# Reshaping a nanobody against an Actinomycetota toxin

The target was the toxin component of a toxin-antitoxin system from Actinomycetota.

Target sequence: MNVLGEVLVEPNALKHGLSPEEVRYAWDTPIACRQRNGQDDPPIWIAVGVLPDGRLAELVAFEDRQGRWRVFHAMTPPTKKFQRELRLNRR

Starting nanobody, numbered sequentially along the chain: QVQLVESGGGLVQVGGSLRLSCVVSGSDIKNNYMGWYRQAPGKRREMVADIYSDGSIDYAGSVKGRFTISRDNAKKTSYLQMNNVKPEDTGVYYCRLISDSSYWGQGTQVTVSS

Predicted starting complex, target first:
């Protein structure tokens, strides 16, 4: 996932102790991303990104109508459920 | 548990007005994305209007100037004021909250008749 547009960190993304700067950095440094299944418009995107200190963070975002990415969930470390949804725990 | 309940739908004549409401329970709506979407028979669900965490608002081109989205954080309610309705506005209207996850209501039917 490449952030060609502006990235906005929603207040809910900060609930798990990551700063806006850490969330933005991880969103810009993805190791995996996937569009979540469903008929959402705009679609929900999920990703795992690398924090400035090298830890992994799970991230959830959508692209608004103005082309800006709005990250509304971020936490470290990624949960097993999240990693399974992204298929990160491959053999 | 987060729940969204739409109301205010019904039959309305072309050129008429309706006000839809979406009451949220189990979550705060302050500083959260809320949106209104619609689905006409045989079509995909489409965005109609949304209001973002910072208060900025977007409308689909087909409803701009006719519909107004608003919210009342104290009542945990989003509103969609539909004015000058057209036959193409017929459909099921859903509200959406994006907080820690994406949540949808069950929808309210709007039918525009001539």
């Amino acid at each position: 996932m490449n952030v060609l547009g502006e990235v906005l960190v929603e207040p809910n993304a900060l609930k798990h102790g990551l700063s806006p700067e850490e969330v933005r950095y991880a969103w810009d440094t993805p190791i995996a991303c996937r569009q979540r299944n469903g008929q959402d418009d705009p679609p929900i995107w999920i990703a795992v990104g690398v924090l400035p200190d090298g830890r992994l963070a799970e991230l959830v975002a959508f692209e608004d109508r103005q082309g800006r990415w709005r990250v509304f969930h971020a936490m470290t470390p990624p949960t097993k459920k999240f990693q399974r949804e992204l298929r990160l725990n491959r053999r | 548990q987060v729940q969204l309940v739409e109301s205010g739908g019904g039959l309305v004549q072309v050129g008429g007005s309706l006000r839809l409401s979406c009451v949220v329970s189990g979550s705060d709506i302050k500083n959260n994305y809320m949106g209104w979407y619609r689905q006409a028979p045989g079509k995909r669900r489409e965005m109609v209007a949304d209001i973002y965490s910072d208060g900025s608002i977007d409308y689909a081109g087909s409803v701009k100037g006719r519909f107004t989205i608003s919210r009342d954080n104290a009542k945990k309610t989003s509103y969609l004021q539909m004015n000058n309705v057209k036959p193409e506005d017929t459909g099921v209207y859903y509200c959406r909250l994006i907080s820690d996850s994406s949540y949808w209501g069950q929808g309210t039917q709007v039918t525009v008749s001539s």

All structures and binding effects were predicted computationally, and none was measured.

## 1. D100A and S101G

This pair of CDR3 changes was predicted to be deleterious. Binder Asp100 had only grazed target Asn12, Phe72 and His73, and binder Ser101 had brushed the same phenylalanine, yet the variant had no reliable pose. Such faint contacts hardly explained the loss, though glycine may have loosened the loop. The starting design remained the current lead.

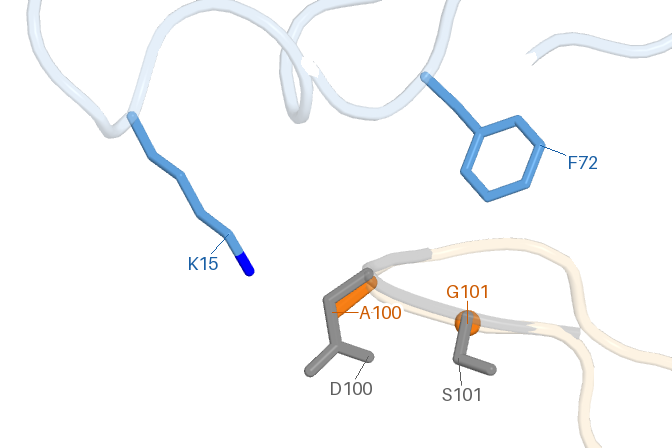
D100A and S101G with target Lys15 and Phe72; old side chains are gray, new ones orange and target residues blue. Only one of the repeated predictions is pictured each time, with dashes for its possible hydrogen bonds; only those that persist from model to model count as bonds in the text.

## 2. S56T and I98R

Combining S56T with I98R was predicted to be deleterious. Binder Ser56 had skimmed target Arg68 and Arg70, whereas binder Ile98 had rested against target Phe62 and Phe72. A charged arginine probably suited that aromatic patch poorly, but the variant could not be placed confidently and was dropped.

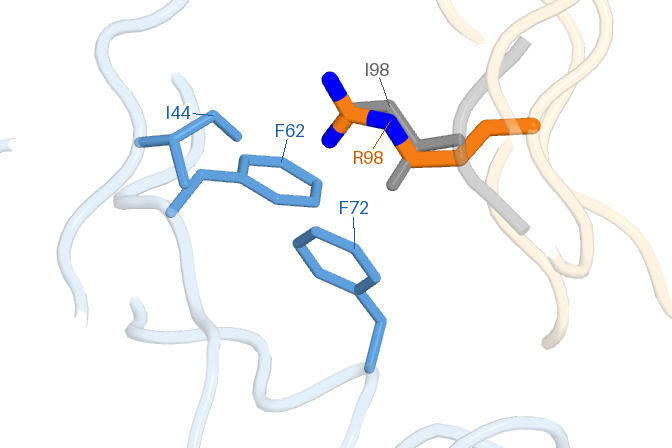
I98R beside target Ile44, Phe62 and Phe72.

## 3. S53R and S102L

The variant carrying S53R and S102L was predicted to be strongly deleterious. In the current lead, Ser53 hydrogen-bonded to target Glu10 and Ser102 lay against target Ile44. Arginine near an acid and leucine near a hydrophobe looked complementary, but no dependable complex emerged, perhaps for lack of room. Both serines stayed.

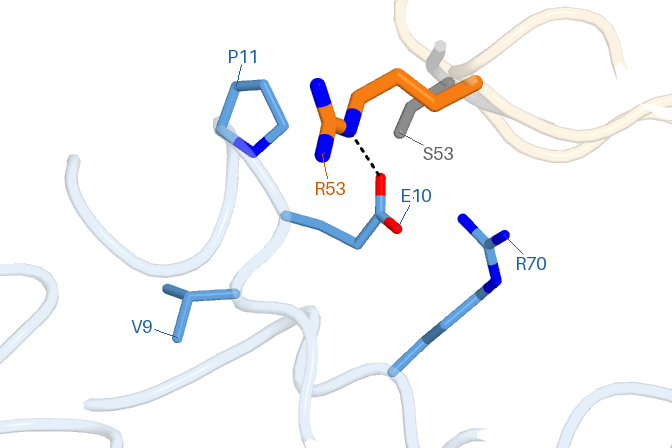
S53R among target Val9, Glu10, Pro11 and Arg70.

## 4. I29F and D100Y

Two aromatic replacements, I29F and D100Y, were predicted to be deleterious and were discarded. Binder Ile29 in CDR1 had made no persistent target contact, and binder Asp100 only glancing ones. The larger rings may have disturbed their loops, but the uncertain pose left the cause open.

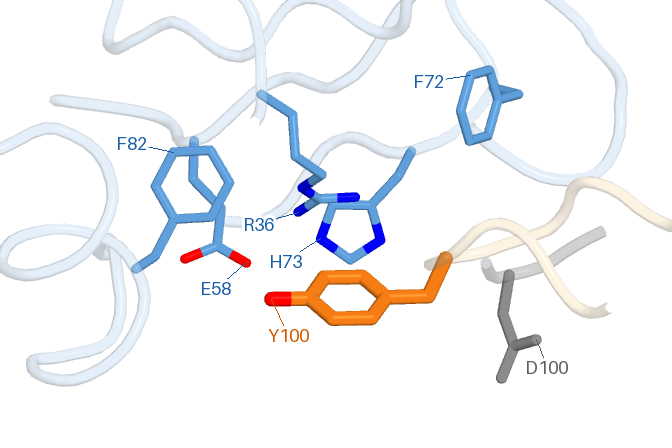
D100Y with target Arg36, Glu58, Phe72, His73 and Phe82.

## 5. D58N and S101A

Together, D58N and S101A were predicted to be neutral. Like the aspartate before it, binder Asn58 in CDR2 leaned on target Arg65 and hydrogen-bonded to target Gln66, suggesting that the charge was dispensable. Binder Ala101 still only brushed target Phe72. A salt bridge appeared between binder Asp50 and target Arg65 without net benefit, and the current lead stood.

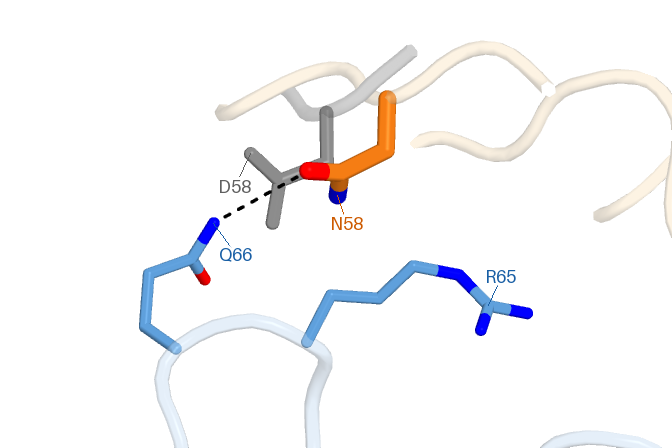
D58N next to target Arg65 and Gln66.

## 6. Y52F and D58Y

The CDR2 changes Y52F and D58Y were predicted to be beneficial, and this variant became the current lead. Without its hydroxyl, binder residue 52 lost a hydrogen bond to the backbone of target Arg65, but its ring packed against that residue as well as target Phe62, Asp64 and Arg70. Binder Tyr58 preserved the contact with target Arg65 and the hydrogen bond to target Gln66, and added packing against the glutamine.

Elsewhere, binder Asp50 and Asp54 gained salt bridges to target Arg65 and Arg68, respectively, while binder Trp104 lost its hydrogen bond to target Asp40. Broader aromatic coverage of these long polar side chains plausibly helped, though neither change was tested alone.

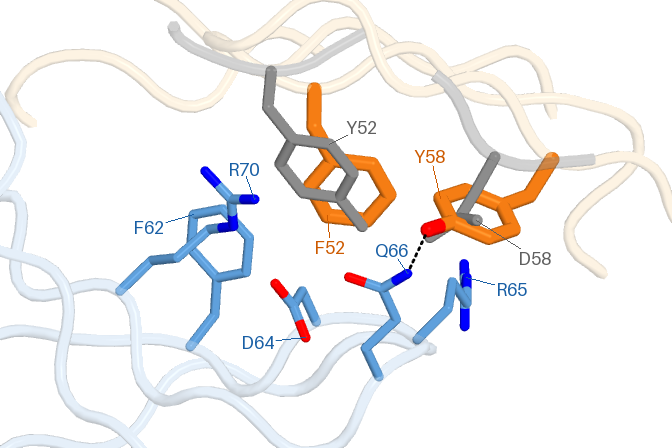
Y52F and D58Y with target Phe62, Asp64, Arg65, Gln66 and Arg70.

## 7. I98L and S101D

On the new background, I98L with S101D was predicted to be deleterious. Binder Leu98 met target Ile44, Phe62 and Phe72 just as isoleucine had, and binder Asp101 formed a salt bridge to target Arg36 where serine had only grazed target Phe72. However, binder Tyr33 and Phe52 lost packing on target Pro42 and Arg65, respectively, and binder Ser53 lost a hydrogen bond to target Arg70. Those losses may have outweighed the new charge pair, and neither change was kept.

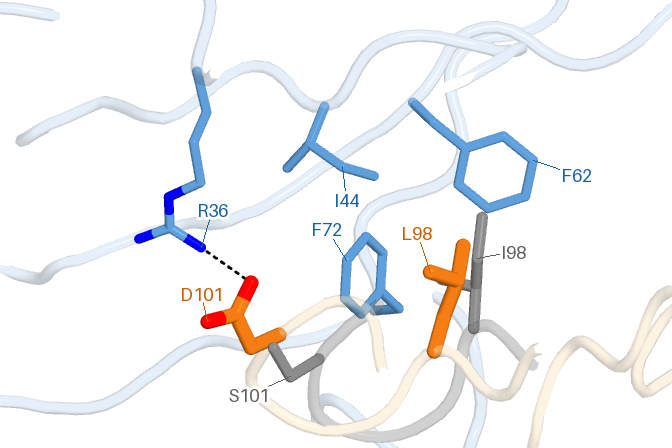
I98L and S101D near target Arg36, Ile44, Phe62 and Phe72.

## 8. N31L and S99D

Pairing N31L with S99D was predicted to be strongly beneficial, and both were carried forward. Binder Ser99 had scarcely reached target Asn12 and Phe72, whereas Asp99 hydrogen-bonded to Asn12 and formed a salt bridge with Lys15, both in a target helix. Binder Asn31 had rested on target Pro11, but Leu31 found no steady partner.

The pose shifted, bringing binder Tyr33 onto target Phe72 and binder Ser53 against target Glu10 and Pro11, while the bridge from binder Asp50 to target Arg65 broke. The new polar anchor offered a plausible explanation, although its effect could not be separated from that of N31L.

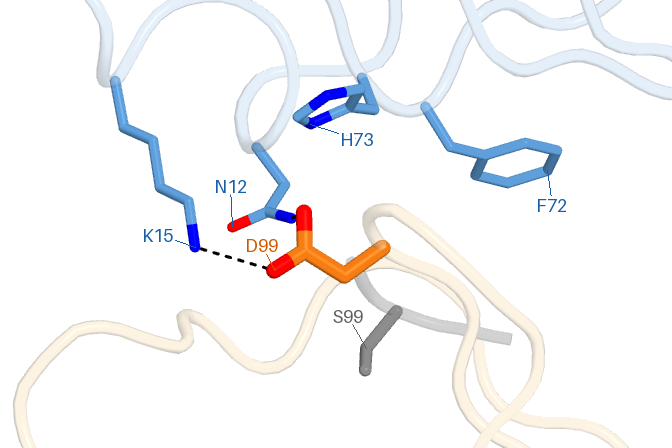
S99D with target Asn12, Lys15, Phe72 and His73.

## 9. Y33I and D100A

Y33I and D100A were jointly predicted to be strongly deleterious. In the current lead, Tyr33 covered target Phe62 and Phe72, while Asp100 lay against target His73 and hydrogen-bonded through its backbone to target Arg36. Shrinking both side chains may have removed too much support, as no convincing pose remained. The variant was set aside.

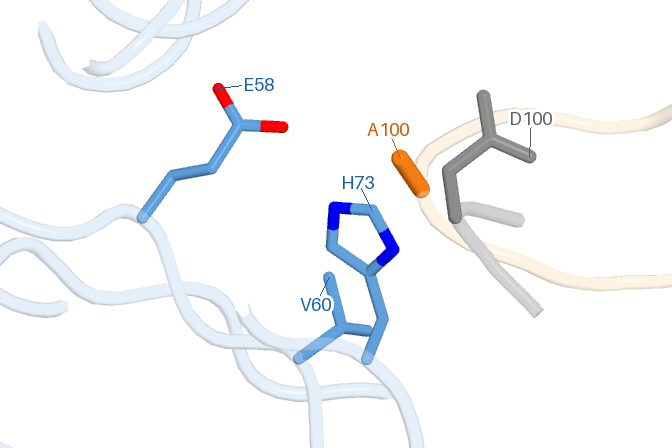
D100A near target Glu58, Val60 and His73.

## 10. I98L and D100A

The combination of I98L and D100A was predicted to be strongly deleterious and was not retained. Binder Leu98 held target Phe62 and Phe72 and added Ile44, while binder Ala100 preserved the aspartate's contacts. The losses lay elsewhere: binder Tyr33 and Tyr37 stopped packing on target Phe72 and Asp41, respectively, and binder Arg96 lost a hydrogen bond to the backbone of target Pro42. The damage therefore seemed indirect.

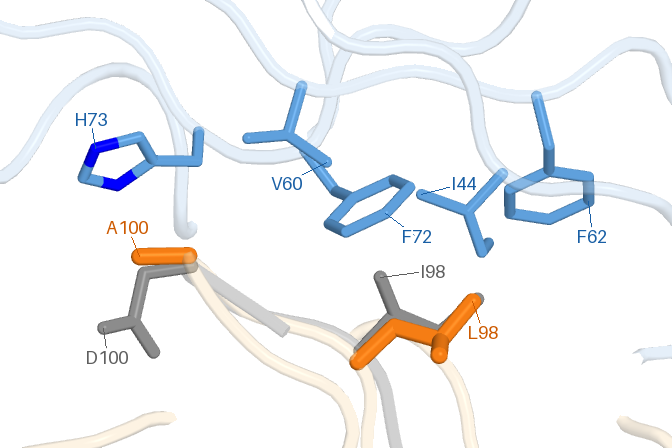
I98L and D100A with target Ile44, Val60, Phe62, Phe72 and His73.

## 11. I29F and I98L

With I29F as its partner, I98L was predicted to be strongly deleterious, leaving the current lead unchanged. Binder Phe29 lost isoleucine's light touch on target Asn12 and Lys15, while binder Leu98 stayed on the aromatic patch. Despite gains at binder Tyr58 and Trp104, binder Tyr33 left target Phe72, binder Phe52 left target Asp64, and binder Ser53 lost its backbone hydrogen bond to target Glu10. Extra bulk in CDR1 may have unsettled its neighbours.

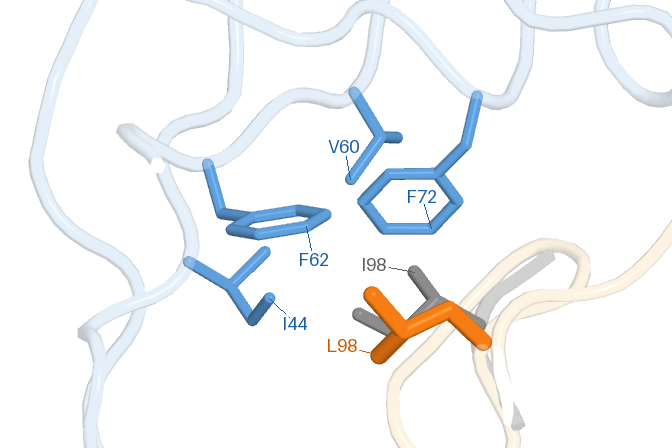
I98L facing target Ile44, Val60, Phe62 and Phe72.

## 12. F52Y and D54S

Making the reversion F52Y alongside D54S was predicted to be strongly deleterious. Binder Phe52 had nestled among target Glu10, Phe62, Asp64 and Arg70, and binder Asp54 had formed a salt bridge with that arginine. Serine could not replace the charge, and the restored hydroxyl may have fitted poorly, but there was no trustworthy pose to check. Both changes were dropped.

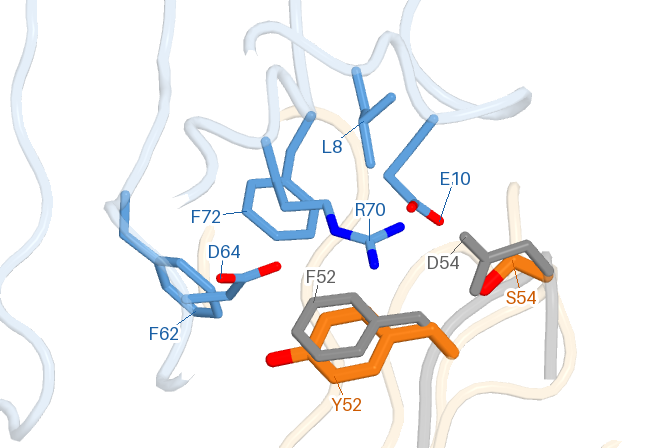
F52Y and D54S laid onto the earlier design's pose, with target Glu10, Phe62, Asp64 and Arg70.

## 13. Y33I and I98L

Brought together, Y33I and I98L were predicted to be beneficial, giving a new current lead. Binder Ile33 contacted target Glu10 and Phe62, where tyrosine had contacted Phe62 and Phe72, and binder Leu98 kept both rings. As the pose shifted, binder Leu31 settled on target Pro11, and framework residues Tyr37 and Arg45 packed against target Asp40 and Gln39, respectively. Among the losses, binder Met47 left target Arg65.

Each change had previously appeared only in deleterious pairs. Since both side chains touched target Phe62, their shapes may have complemented one another.

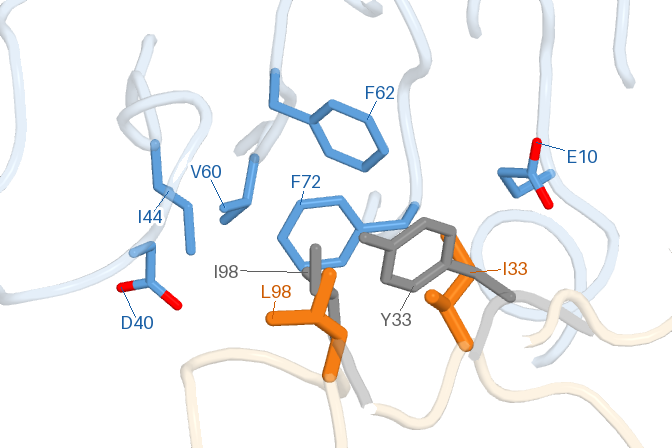
Y33I and I98L with target Glu10, Asp40, Ile44, Val60, Phe62 and Phe72.

## 14. I33L and S53T

I33L plus S53T was predicted to be strongly deleterious and was discarded. Binder Ile33 had fitted against target Glu10 and Phe62, with binder Ser53 just reaching target Glu10 and Pro11. Moving one branch and adding a methyl left no reliable pose, hinting that exact shape mattered here.

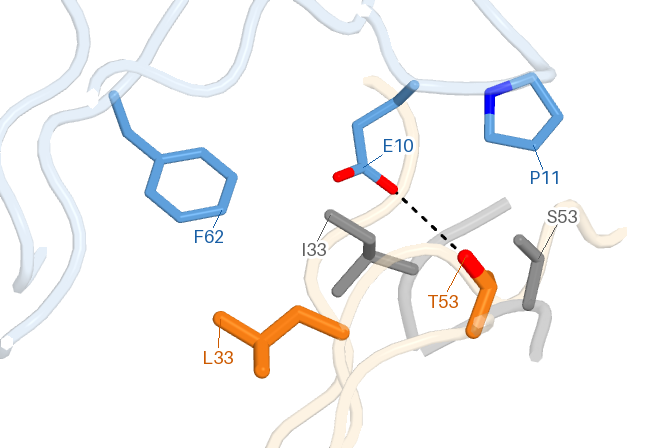
I33L and S53T beside target Glu10, Pro11 and Phe62.

## 15. I33V and D100Y

The variant with I33V and D100Y was predicted to be strongly deleterious. The shorter binder Val33 lost target Phe62 and only grazed Glu10. Binder Tyr100 kept the backbone bond to target Arg36 and extended its packing from target His73 to Val60 and Phe82, but binder Tyr58 lost a hydrogen bond to target Arg65. The added surface apparently did not compensate, and the current lead stayed.

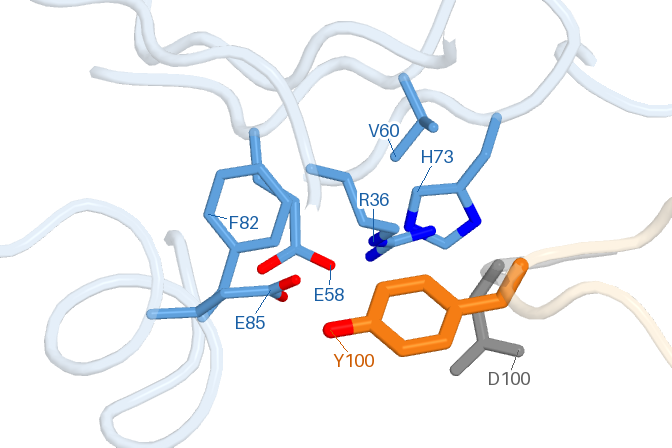
D100Y among target Arg36, Glu58, Val60, His73, Phe82 and Glu85.

## 16. I33H and S102K

Introducing I33H and S102K was predicted to be strongly deleterious, and neither was adopted. Histidine put a polar ring where binder Ile33 had met target Glu10 and Phe62, while lysine replaced a short hydrogen-bond partner of target Asp40. Either might have fitted badly despite the nearby acids, but the binding mode was unresolved.

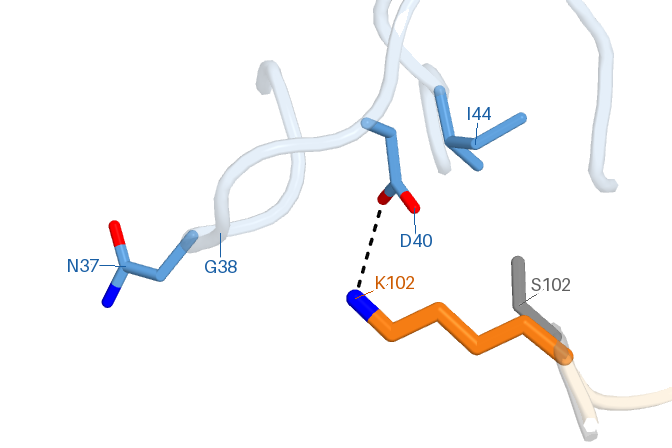
S102K near target Asn37, Gly38, Asp40 and Ile44.

## The final design and what the target wants

Variant 13 was the best overall, carrying N31L, Y33I, Y52F, D58Y, I98L and S99D. Together these were predicted to be strongly beneficial relative to the start, with a confidently modelled interface.

Final sequence: QVQLVESGGGLVQVGGSLRLSCVVSGSDIKLNIMGWYRQAPGKRREMVADIFSDGSIYYAGSVKGRFTISRDNAKKTSYLQMNNVKPEDTGVYYCRLLDDSSYWGQGTQVTVSS

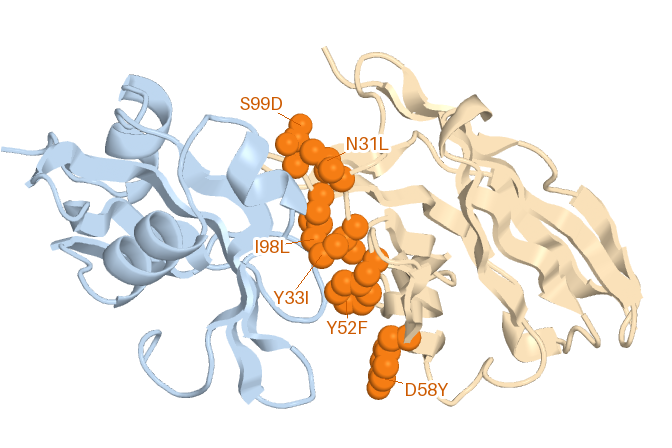
The final complex, with the target pale blue, the binder pale orange and side chains that differ from the start as orange spheres.

The predictions favored a hydrophobic centre over the target's strands, with binder Ile33, Phe52 and Leu98 around target Phe62, and Leu98 also on target Phe72. The aliphatic residues at 33 and 98 were favored as a pair, as were binder Phe52 and Tyr58, the latter packing against and hydrogen-bonding to target Arg65.

Around that centre, the preferred model placed matched polar groups. Binder Asp99 engaged target Lys15 and joined binder Asn32 in bonding to target Asn12, with binder Leu31 against the same helix. Binder Arg96, Ser102 and Tyr37 held the target loop at Asp40 and Asp41, and binder Asp100 lay against target Arg36 and His73.

The predictions disfavored variants with arginine at binder position 98, phenylalanine at 29, larger residues at 53 or 102, or replacements for Asp54, Asp100 or the established Ile33, although all these changes came in pairs. Overall, they favored preserving the fit of the whole interface over adding a local salt bridge or extra packing at its expense.